Student: What is the target, and where does the binder sit?

Tutor: It is a PRD domain protein of the TIGR03582 family, from Eubacteriales. Its site is mostly helical, mixing hydrophobic patches with polar and charged residues, and an 88-residue minibinder meets it mainly through helices 1 and 4. Every structure and outcome here is a computed prediction, not a measurement.

Student: The target sequence is: MKFLNTLLKNSELDPQIRDEIIQSYQEVKEKLKVSEISMDEDGEFMFSNHILALIKRVKTHSFVEDMEEEDFEQVSKEAFDTAESLVKDLFEKEHIPINKTEVFLVATHIEMAIQKQKEVKDYE

The starting binder, our first working design, is: MFKRHMQKLVENLKKLVEGLPSQKYADKIEKAINDGLDADKVVEVSEEMIDFVFKNPPKSNKGLIKFHLVSLVDLGESLIEVRKKAAQ

Computed backbone of the complex, before any changes:
């Protein structure tokens, strides 16, 4: 579904900044495709909305409040490492260090997608 | 589409905070969603709950609680933007 493209077109952002956000979002989606993680329509909507919000936070350097490392154990290492690989270039482009709290939030989306993939495969 | 996803998020959030002092915030978020999908109220209360949980951390599930609350804030802000454009 292209619902998030509609959100981006309706944004009150400068067209150049909007185009940069669209490009960054597309880069993240391509990396997700290469990672072979599939999402259903609901998962894709939630992930896409989160990535849009993350890109905006990266460009404004205004991140969510830090969490403790113990909280990161609530997702698998696979999900955390995948999430980091998906978003690290967003931070590098802005010349800021990778924010592990933001990575954890993306990793939660990835973990949910991985668990849903396992459920579908088991049923087949 | 916003309402269905917000309902799923708050349903899970309520289970994570059942019996905790923060439960009252989840109930308020749920009411804001079900009683007219008040996106501004969803954002406001979700941010209040984030602050409350930071100051009064639960013994477990803090990461998942924050995930659901950040998701509700992000969706609420997106819905506000969508509604703002639709009114023009």
């Amino acid at each position: 579904m292209k619902f998030l493209n509609t959100l981006l077109k309706n944004s009150e952002l400068d067209p150049q900044i909007r185009d940069e956000i669209i490009q960054s979002y597309q880069e993240v989606k391509e990396k997700l495709k290469v990672s072979e993680i599939s999402m259903d329509e609901d998962g894709e909507f939630m992930f896409s909305n989160h990535i849009l919000a993350l890109i905006k936070r990266v460009k404004t350097h205004s991140f969510v409040e830090d969490m403790e490392e113990e909280d990161f154990e609530q997702v698998s290492k696979e999900a955390f490492d995948t999430a980091e690989s998906l978003v690290k270039d967003l931070f590098e482009k802005e010349h800021i260090p990778i924010n592990k709290t933001e990575v954890f939030l993306v990793a939660t989306h990835i973990e949910m997608a991985i668990q849903k993939q396992k459920e579908v495969k088991d049923y087949e | 589409m916003f309402k269905r996803h917000m309902q799923k998020l708050v349903e899970n959030l309520k289970k994570l905070v059942e019996g905790l002092p923060s439960q009252k915030y989840a109930d308020k978020i749920e009411k804001a969603i079900n009683d007219g999908l008040d996106a501004d109220k969803v954002v406001e209360v979700s941010e209040e709950m984030i602050d409350f949980v930071f100051k009064n951390p639960p013994k477990s599930n803090k990461g998942l609680i924050k995930f659901h609350l950040v998701s509700l804030v992000d969706l609420g802000e997106s819905l506000i933007e969508v509604r703002k454009k639709a009114a023009q």

The first replacement is histidine 5 to alanine, in helix 1. The histidine rests against the target's Asp42, Phe45 and Met46. What is the predicted effect on binding?

Tutor: Improvement. Alanine keeps the Phe45 and Met46 contacts, while the binder's Arg4 and Lys8 settle against target Asp42. A smaller side chain probably lets the helix fit more closely. Ala5 joins the working design.

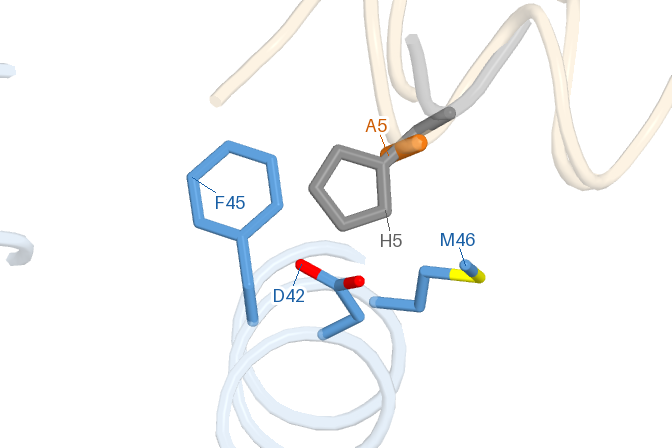
Histidine 5 to alanine near target Asp42, Phe45 and Met46, with the old side chain gray, the new one orange and target residues blue. These views use one predicted model apiece and draw its polar contacts as dashes; the text goes by what most predictions agree on, which may be fewer bonds.

Student: The binder's Met1, just before helix 1, touches target Glu41 and Phe45. Would methionine 1 to tyrosine be a step backward?

Tutor: Yes, predicted binding worsens greatly. Tyrosine keeps both contacts, reaches target Phe3 and hydrogen-bonds to Glu41, so the contacts don't explain the loss.

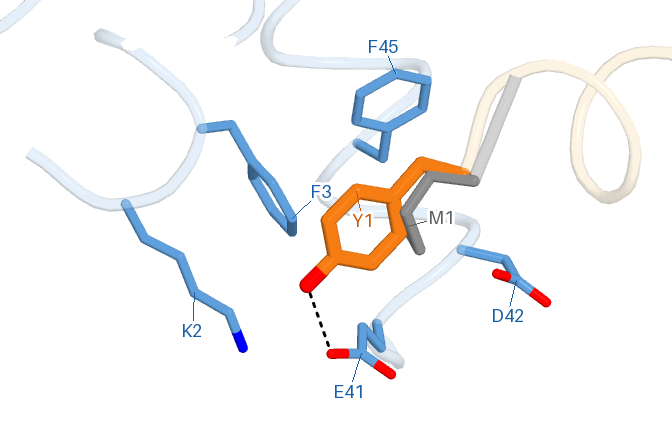
Methionine 1 to tyrosine, with target Phe3, Glu41 and Phe45.

Student: In helix 4, Lys85 lies against target Asn10 and Ser11 and forms a salt bridge with Glu12. True or false: changing lysine 85 to glutamate loosens predicted binding.

Tutor: False; it is roughly equal. Glutamate touches target Asn10 and pairs with Lys9, perhaps trading one salt bridge for an equivalent one. The working design keeps lysine.

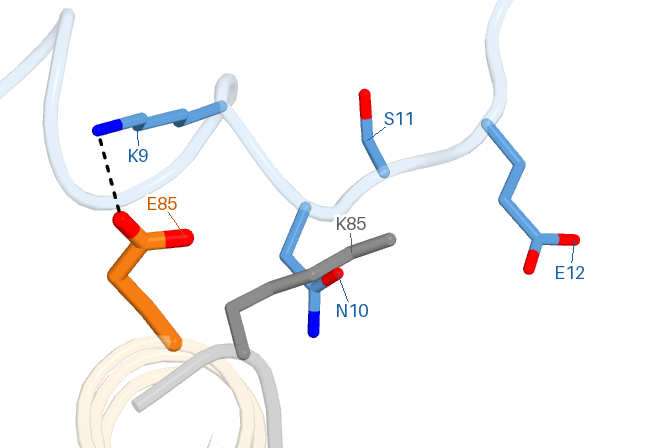
Lysine 85 to glutamate, with target Lys9, Asn10, Ser11 and Glu12.

Student: Would lysine 85 to alanine, replacing that same side chain, leave the design binding any differently?

Tutor: No, essentially no differently in the prediction. Alanine only grazes target Thr6 and Asn10, suggesting that a salt bridge here adds little. Lys85 stays.

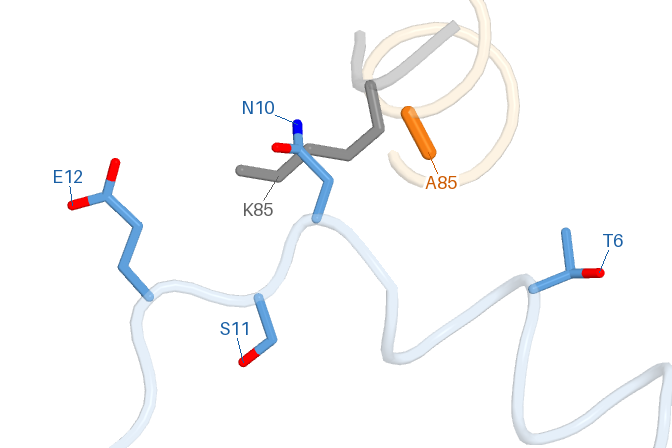
Lysine 85 to alanine, with target Thr6, Asn10, Ser11 and Glu12.

Student: Early in helix 4, the backbone of Gly63 hydrogen-bonds to target Gln74. With glycine 63 to arginine, does the binder hold on as well as before?

Tutor: No, it is predicted to hold on less well. Arginine reaches target Met67, Asp71 and Phe104 and hydrogen-bonds to Gln74 and Thr108, but the binder's backbone bonds to Gln74 from positions 63 and 64 disappear. The added contacts apparently cannot make up for that close approach.

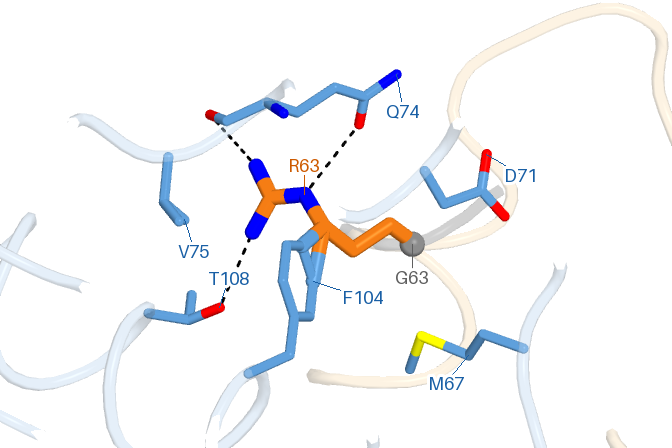
Glycine 63 to arginine, with target Met67, Asp71, Gln74, Phe104 and Thr108.

Student: One variant combines leucine 75 to valine, in helix 4, with glutamine 88 to leucine, at the tail. Leu75 contacts target Phe45 and Asn49, while Gln88 just brushes target Glu12. What is the predicted consequence?

Tutor: Decline. Valine keeps Asn49 but loses Phe45, and Leu88 finds no lasting partner. The shorter side chain at 75 may leave the aromatic ring less covered, though neither replacement is tested alone.

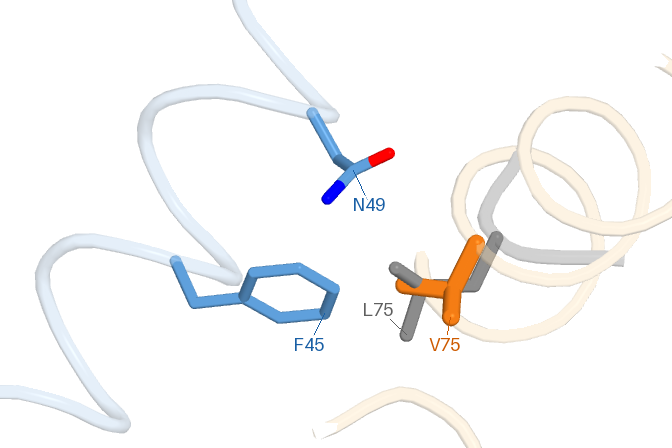
Leucine 75 to valine, with target Phe45 and Asn49.

Student: Phe67, in helix 4, nestles against the target's Leu105, Thr108, His109 and Met112. Would phenylalanine 67 to lysine set the binder back?

Tutor: Yes, modelled binding worsens sharply. Lysine retains only Leu105 and Thr108, and binder Gly63 loses its bond to target Gln74. A flexible, charged chain is probably a poor substitute for a ring on this largely hydrophobic patch.

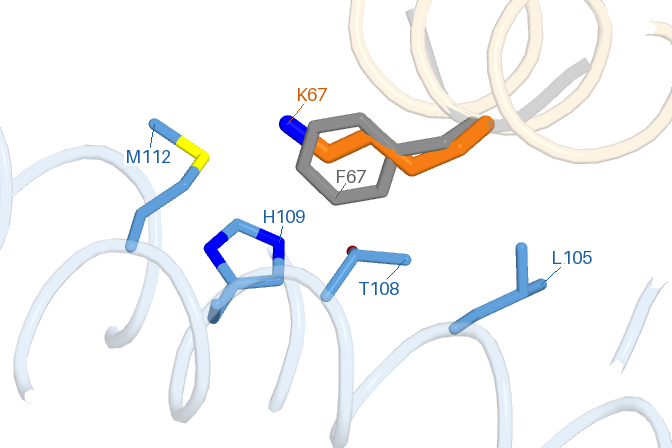
Phenylalanine 67 to lysine, with target Leu105, Thr108, His109 and Met112.

Student: Return to binder Gly63 and its backbone bond to target Gln74. True or false: the glycine 63 to asparagine variant binds less tightly than the working design.

Tutor: True, it is expected to bind less tightly. Asparagine touches target Asp71 and Phe104, but both backbone bonds to Gln74 vanish, as with arginine. Even a modest side chain seems to get in the way.

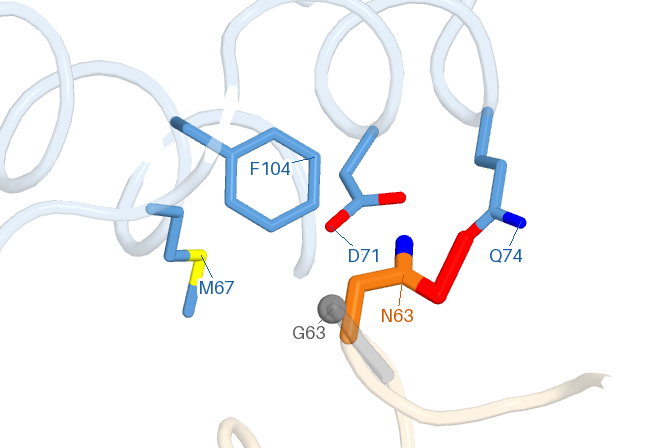
Glycine 63 to asparagine, with target Asp71, Gln74 and Phe104.

Student: Next come phenylalanine 2 to valine, in helix 1, and lysine 62 to asparagine, in helix 4. Phe2 touches target Phe45, and Lys62 forms salt bridges with target Glu68 and Asp71. Together, would they make the design bind any differently?

Tutor: Yes, more strongly, by prediction. Val2 touches target Phe3 and Phe45, Asn62 hydrogen-bonds to Asp71, and the binder's Ser78 and Leu79 gain contact with Phe3. The smaller valine may let helix 4 close around that ring, but the credit cannot be divided. Both replacements enter the working design.

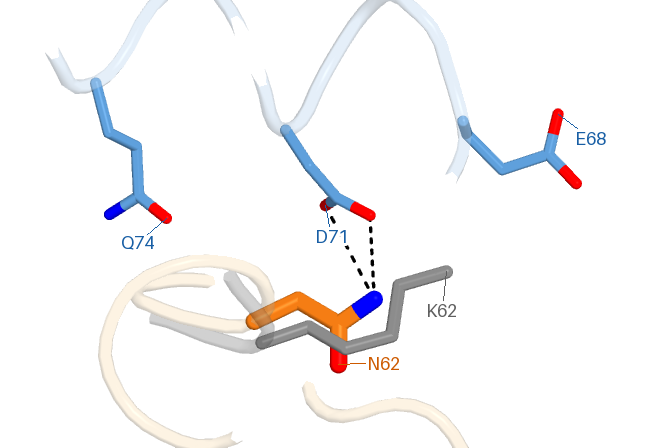
Lysine 62 to asparagine, with target Glu68, Asp71 and Gln74.

Student: Val82, in helix 4, sits against target Phe3, Thr6 and Leu7. Does the valine 82 to glutamate variant hold on as well?

Tutor: No, its predicted hold is far weaker. Glutamate only skims target Asn10, and the binder's Val2 and Ser78 lose contact with Phe3. Burying a charge in that greasy patch is probably too costly.

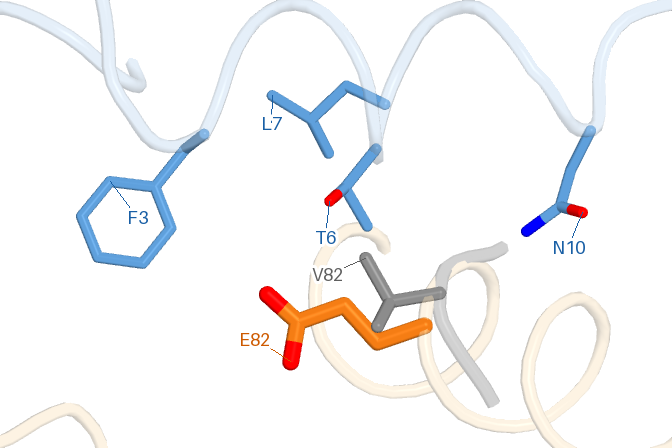
Valine 82 to glutamate, with target Phe3, Thr6, Leu7 and Asn10.

Student: Another variant pairs glycine 63 to leucine with glutamate 81 to aspartate, both in helix 4. Gly63 bonds to target Gln74, while Glu81 touches target Leu7 and pairs with Lys56. What verdict describes the predicted effect?

Tutor: Decline, and a large one. The binder cannot be placed reliably, so there are no new contacts to read. Crowding at 63 would fit the arginine and asparagine results, but shortening Glu81 may also contribute.

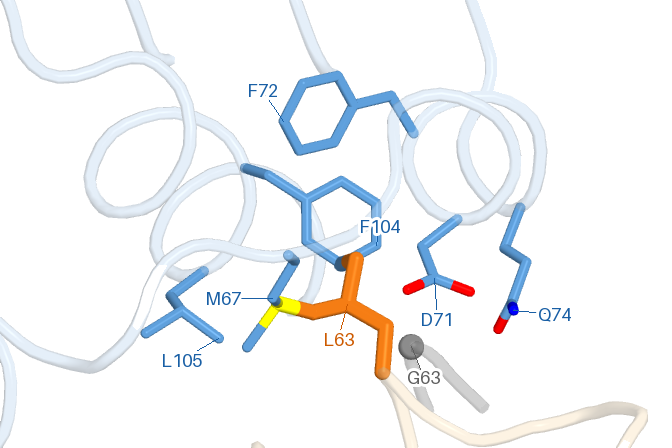
Glycine 63 to leucine, with target Met67, Asp71, Gln74 and Phe104.

Student: Would valine 82 to lysine, where valine meets target Phe3, Thr6 and Leu7, be a step backward?

Tutor: Yes, computed binding is much worse. Lysine contacts target Asn10 instead, with a hydrogen bond between their backbones, and the same neighboring contacts are lost as with glutamate. The patch seems to tolerate neither charge.

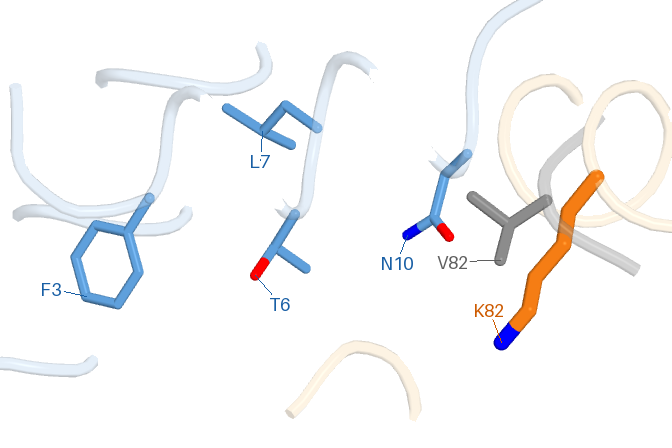
Valine 82 to lysine, with target Phe3, Thr6, Leu7 and Asn10.

Student: One helical turn away, binder Ser78 touches target Phe3 and Leu7 and hydrogen-bonds to Asn49. True or false: serine 78 to threonine weakens predicted binding.

Tutor: True, and by a lot. The Asn49 bond survives, but the Phe3 and Leu7 contacts go, and the binder's Leu79 and Val82 lose packing too. The spot may be too tight for one extra methyl group.

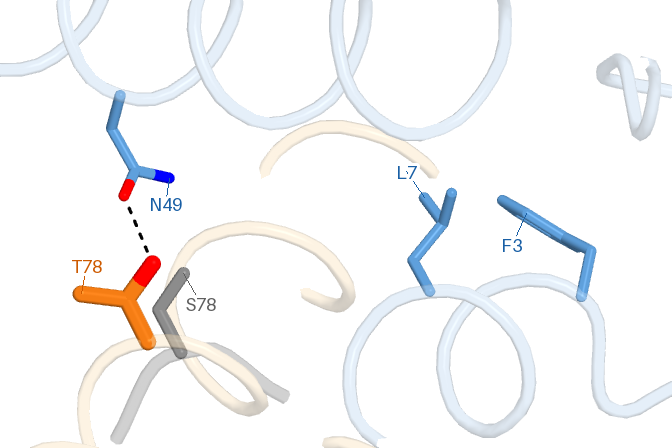
Serine 78 to threonine, with target Phe3, Leu7 and Asn49.

Student: Asp74, midway along helix 4, touches target Ala53 and forms a salt bridge with Arg57. Would aspartate 74 to glutamate change how the design binds?

Tutor: Yes, it is predicted to bind more strongly. Glutamate keeps both interactions and adds packing and a hydrogen bond with target His50. The extra methylene likely supplies reach while preserving the charge. Glu74 joins the working design.

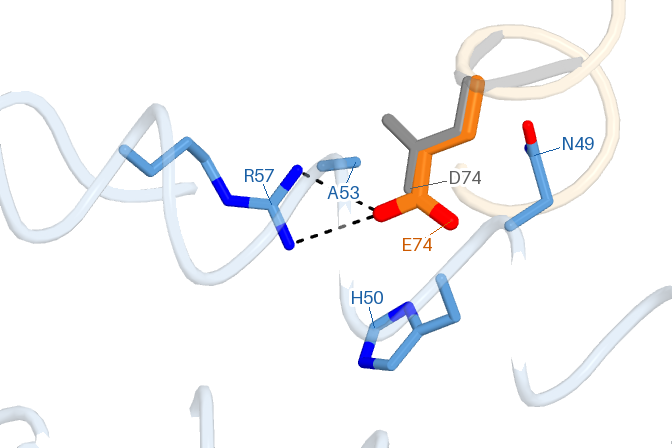
Aspartate 74 to glutamate, with target His50, Ala53 and Arg57.

Student: Binder Val82 still rests on target Phe3, Thr6 and Leu7. With valine 82 to tryptophan, is the hold as good as before?

Tutor: No, the modelled hold is weaker. Tryptophan makes only glancing contact with target Thr6, Lys9 and Asn10, and binder Val2 and Ser78 again lose Phe3. Although hydrophobic, it is probably too bulky.

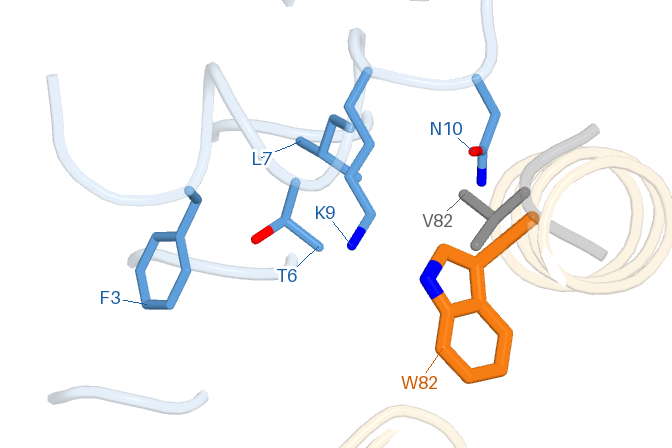
Valine 82 to tryptophan, with target Phe3, Thr6, Leu7, Lys9 and Asn10.

Student: Binder Glu74 now engages target His50, Ala53 and Arg57. Would glutamate 74 to tryptophan be a step backward?

Tutor: Yes, predicted binding falls steeply, and no trustworthy bound arrangement emerges. Presumably the large neutral ring both forfeits the salt bridge and crowds the site.

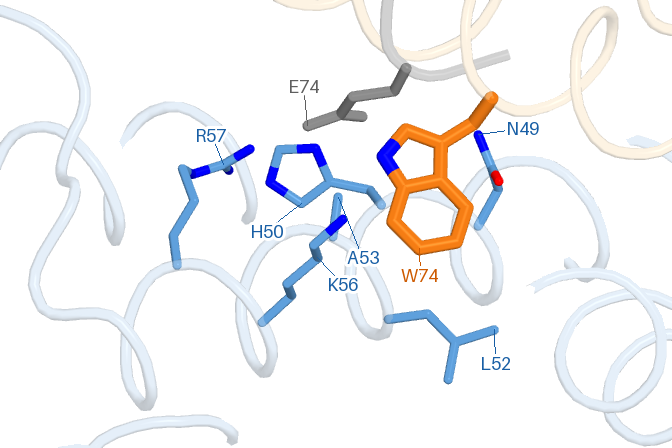
Glutamate 74 to tryptophan, with target His50, Ala53 and Arg57.

Student: Which design comes out best overall?

Tutor: The one combining phenylalanine 2 to valine, histidine 5 to alanine, lysine 62 to asparagine and aspartate 74 to glutamate. It is predicted to bind far better than the start, with a confidently modelled interface.

Its sequence is: MVKRAMQKLVENLKKLVEGLPSQKYADKIEKAINDGLDADKVVEVSEEMIDFVFKNPPKSNNGLIKFHLVSLVELGESLIEVRKKAAQ

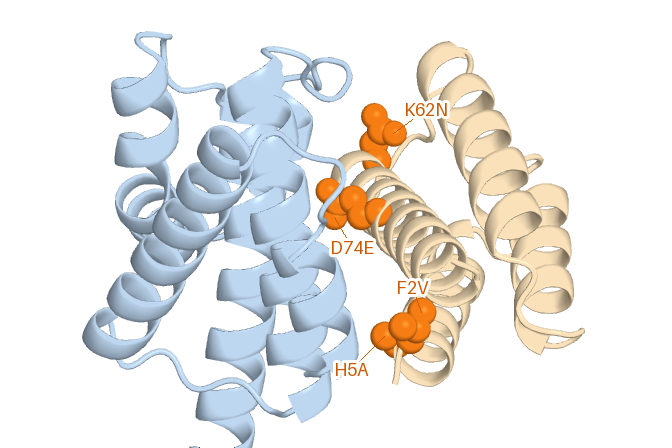
The whole final complex, with the target pale blue, the binder pale orange and side chains that differ from the start as orange spheres.

Student: So what does this target want from a binder?

Tutor: The predictions favor hydrophobic side chains of matching size along helix 4: Phe67 on the target patch around Leu105 and Met112, Val82 on target Phe3 and Leu7, and probably Leu75 on target Phe45. They favor small residues where the chains come close: Ala5, Gly63 and Ser78. At binder position 74 they prefer an acid long enough to reach both target His50 and Arg57. The binder's Val2 and Asn62 are favored as a pair, while position 85 is tolerant.

They argue against tyrosine at 1, larger residues at 63, lysine at 67, tryptophan at 74, branching at 78, and charge or bulk at 82. Added contacts alone do not assure better predicted binding, especially when they displace the backbone hydrogen bonds to target Gln74.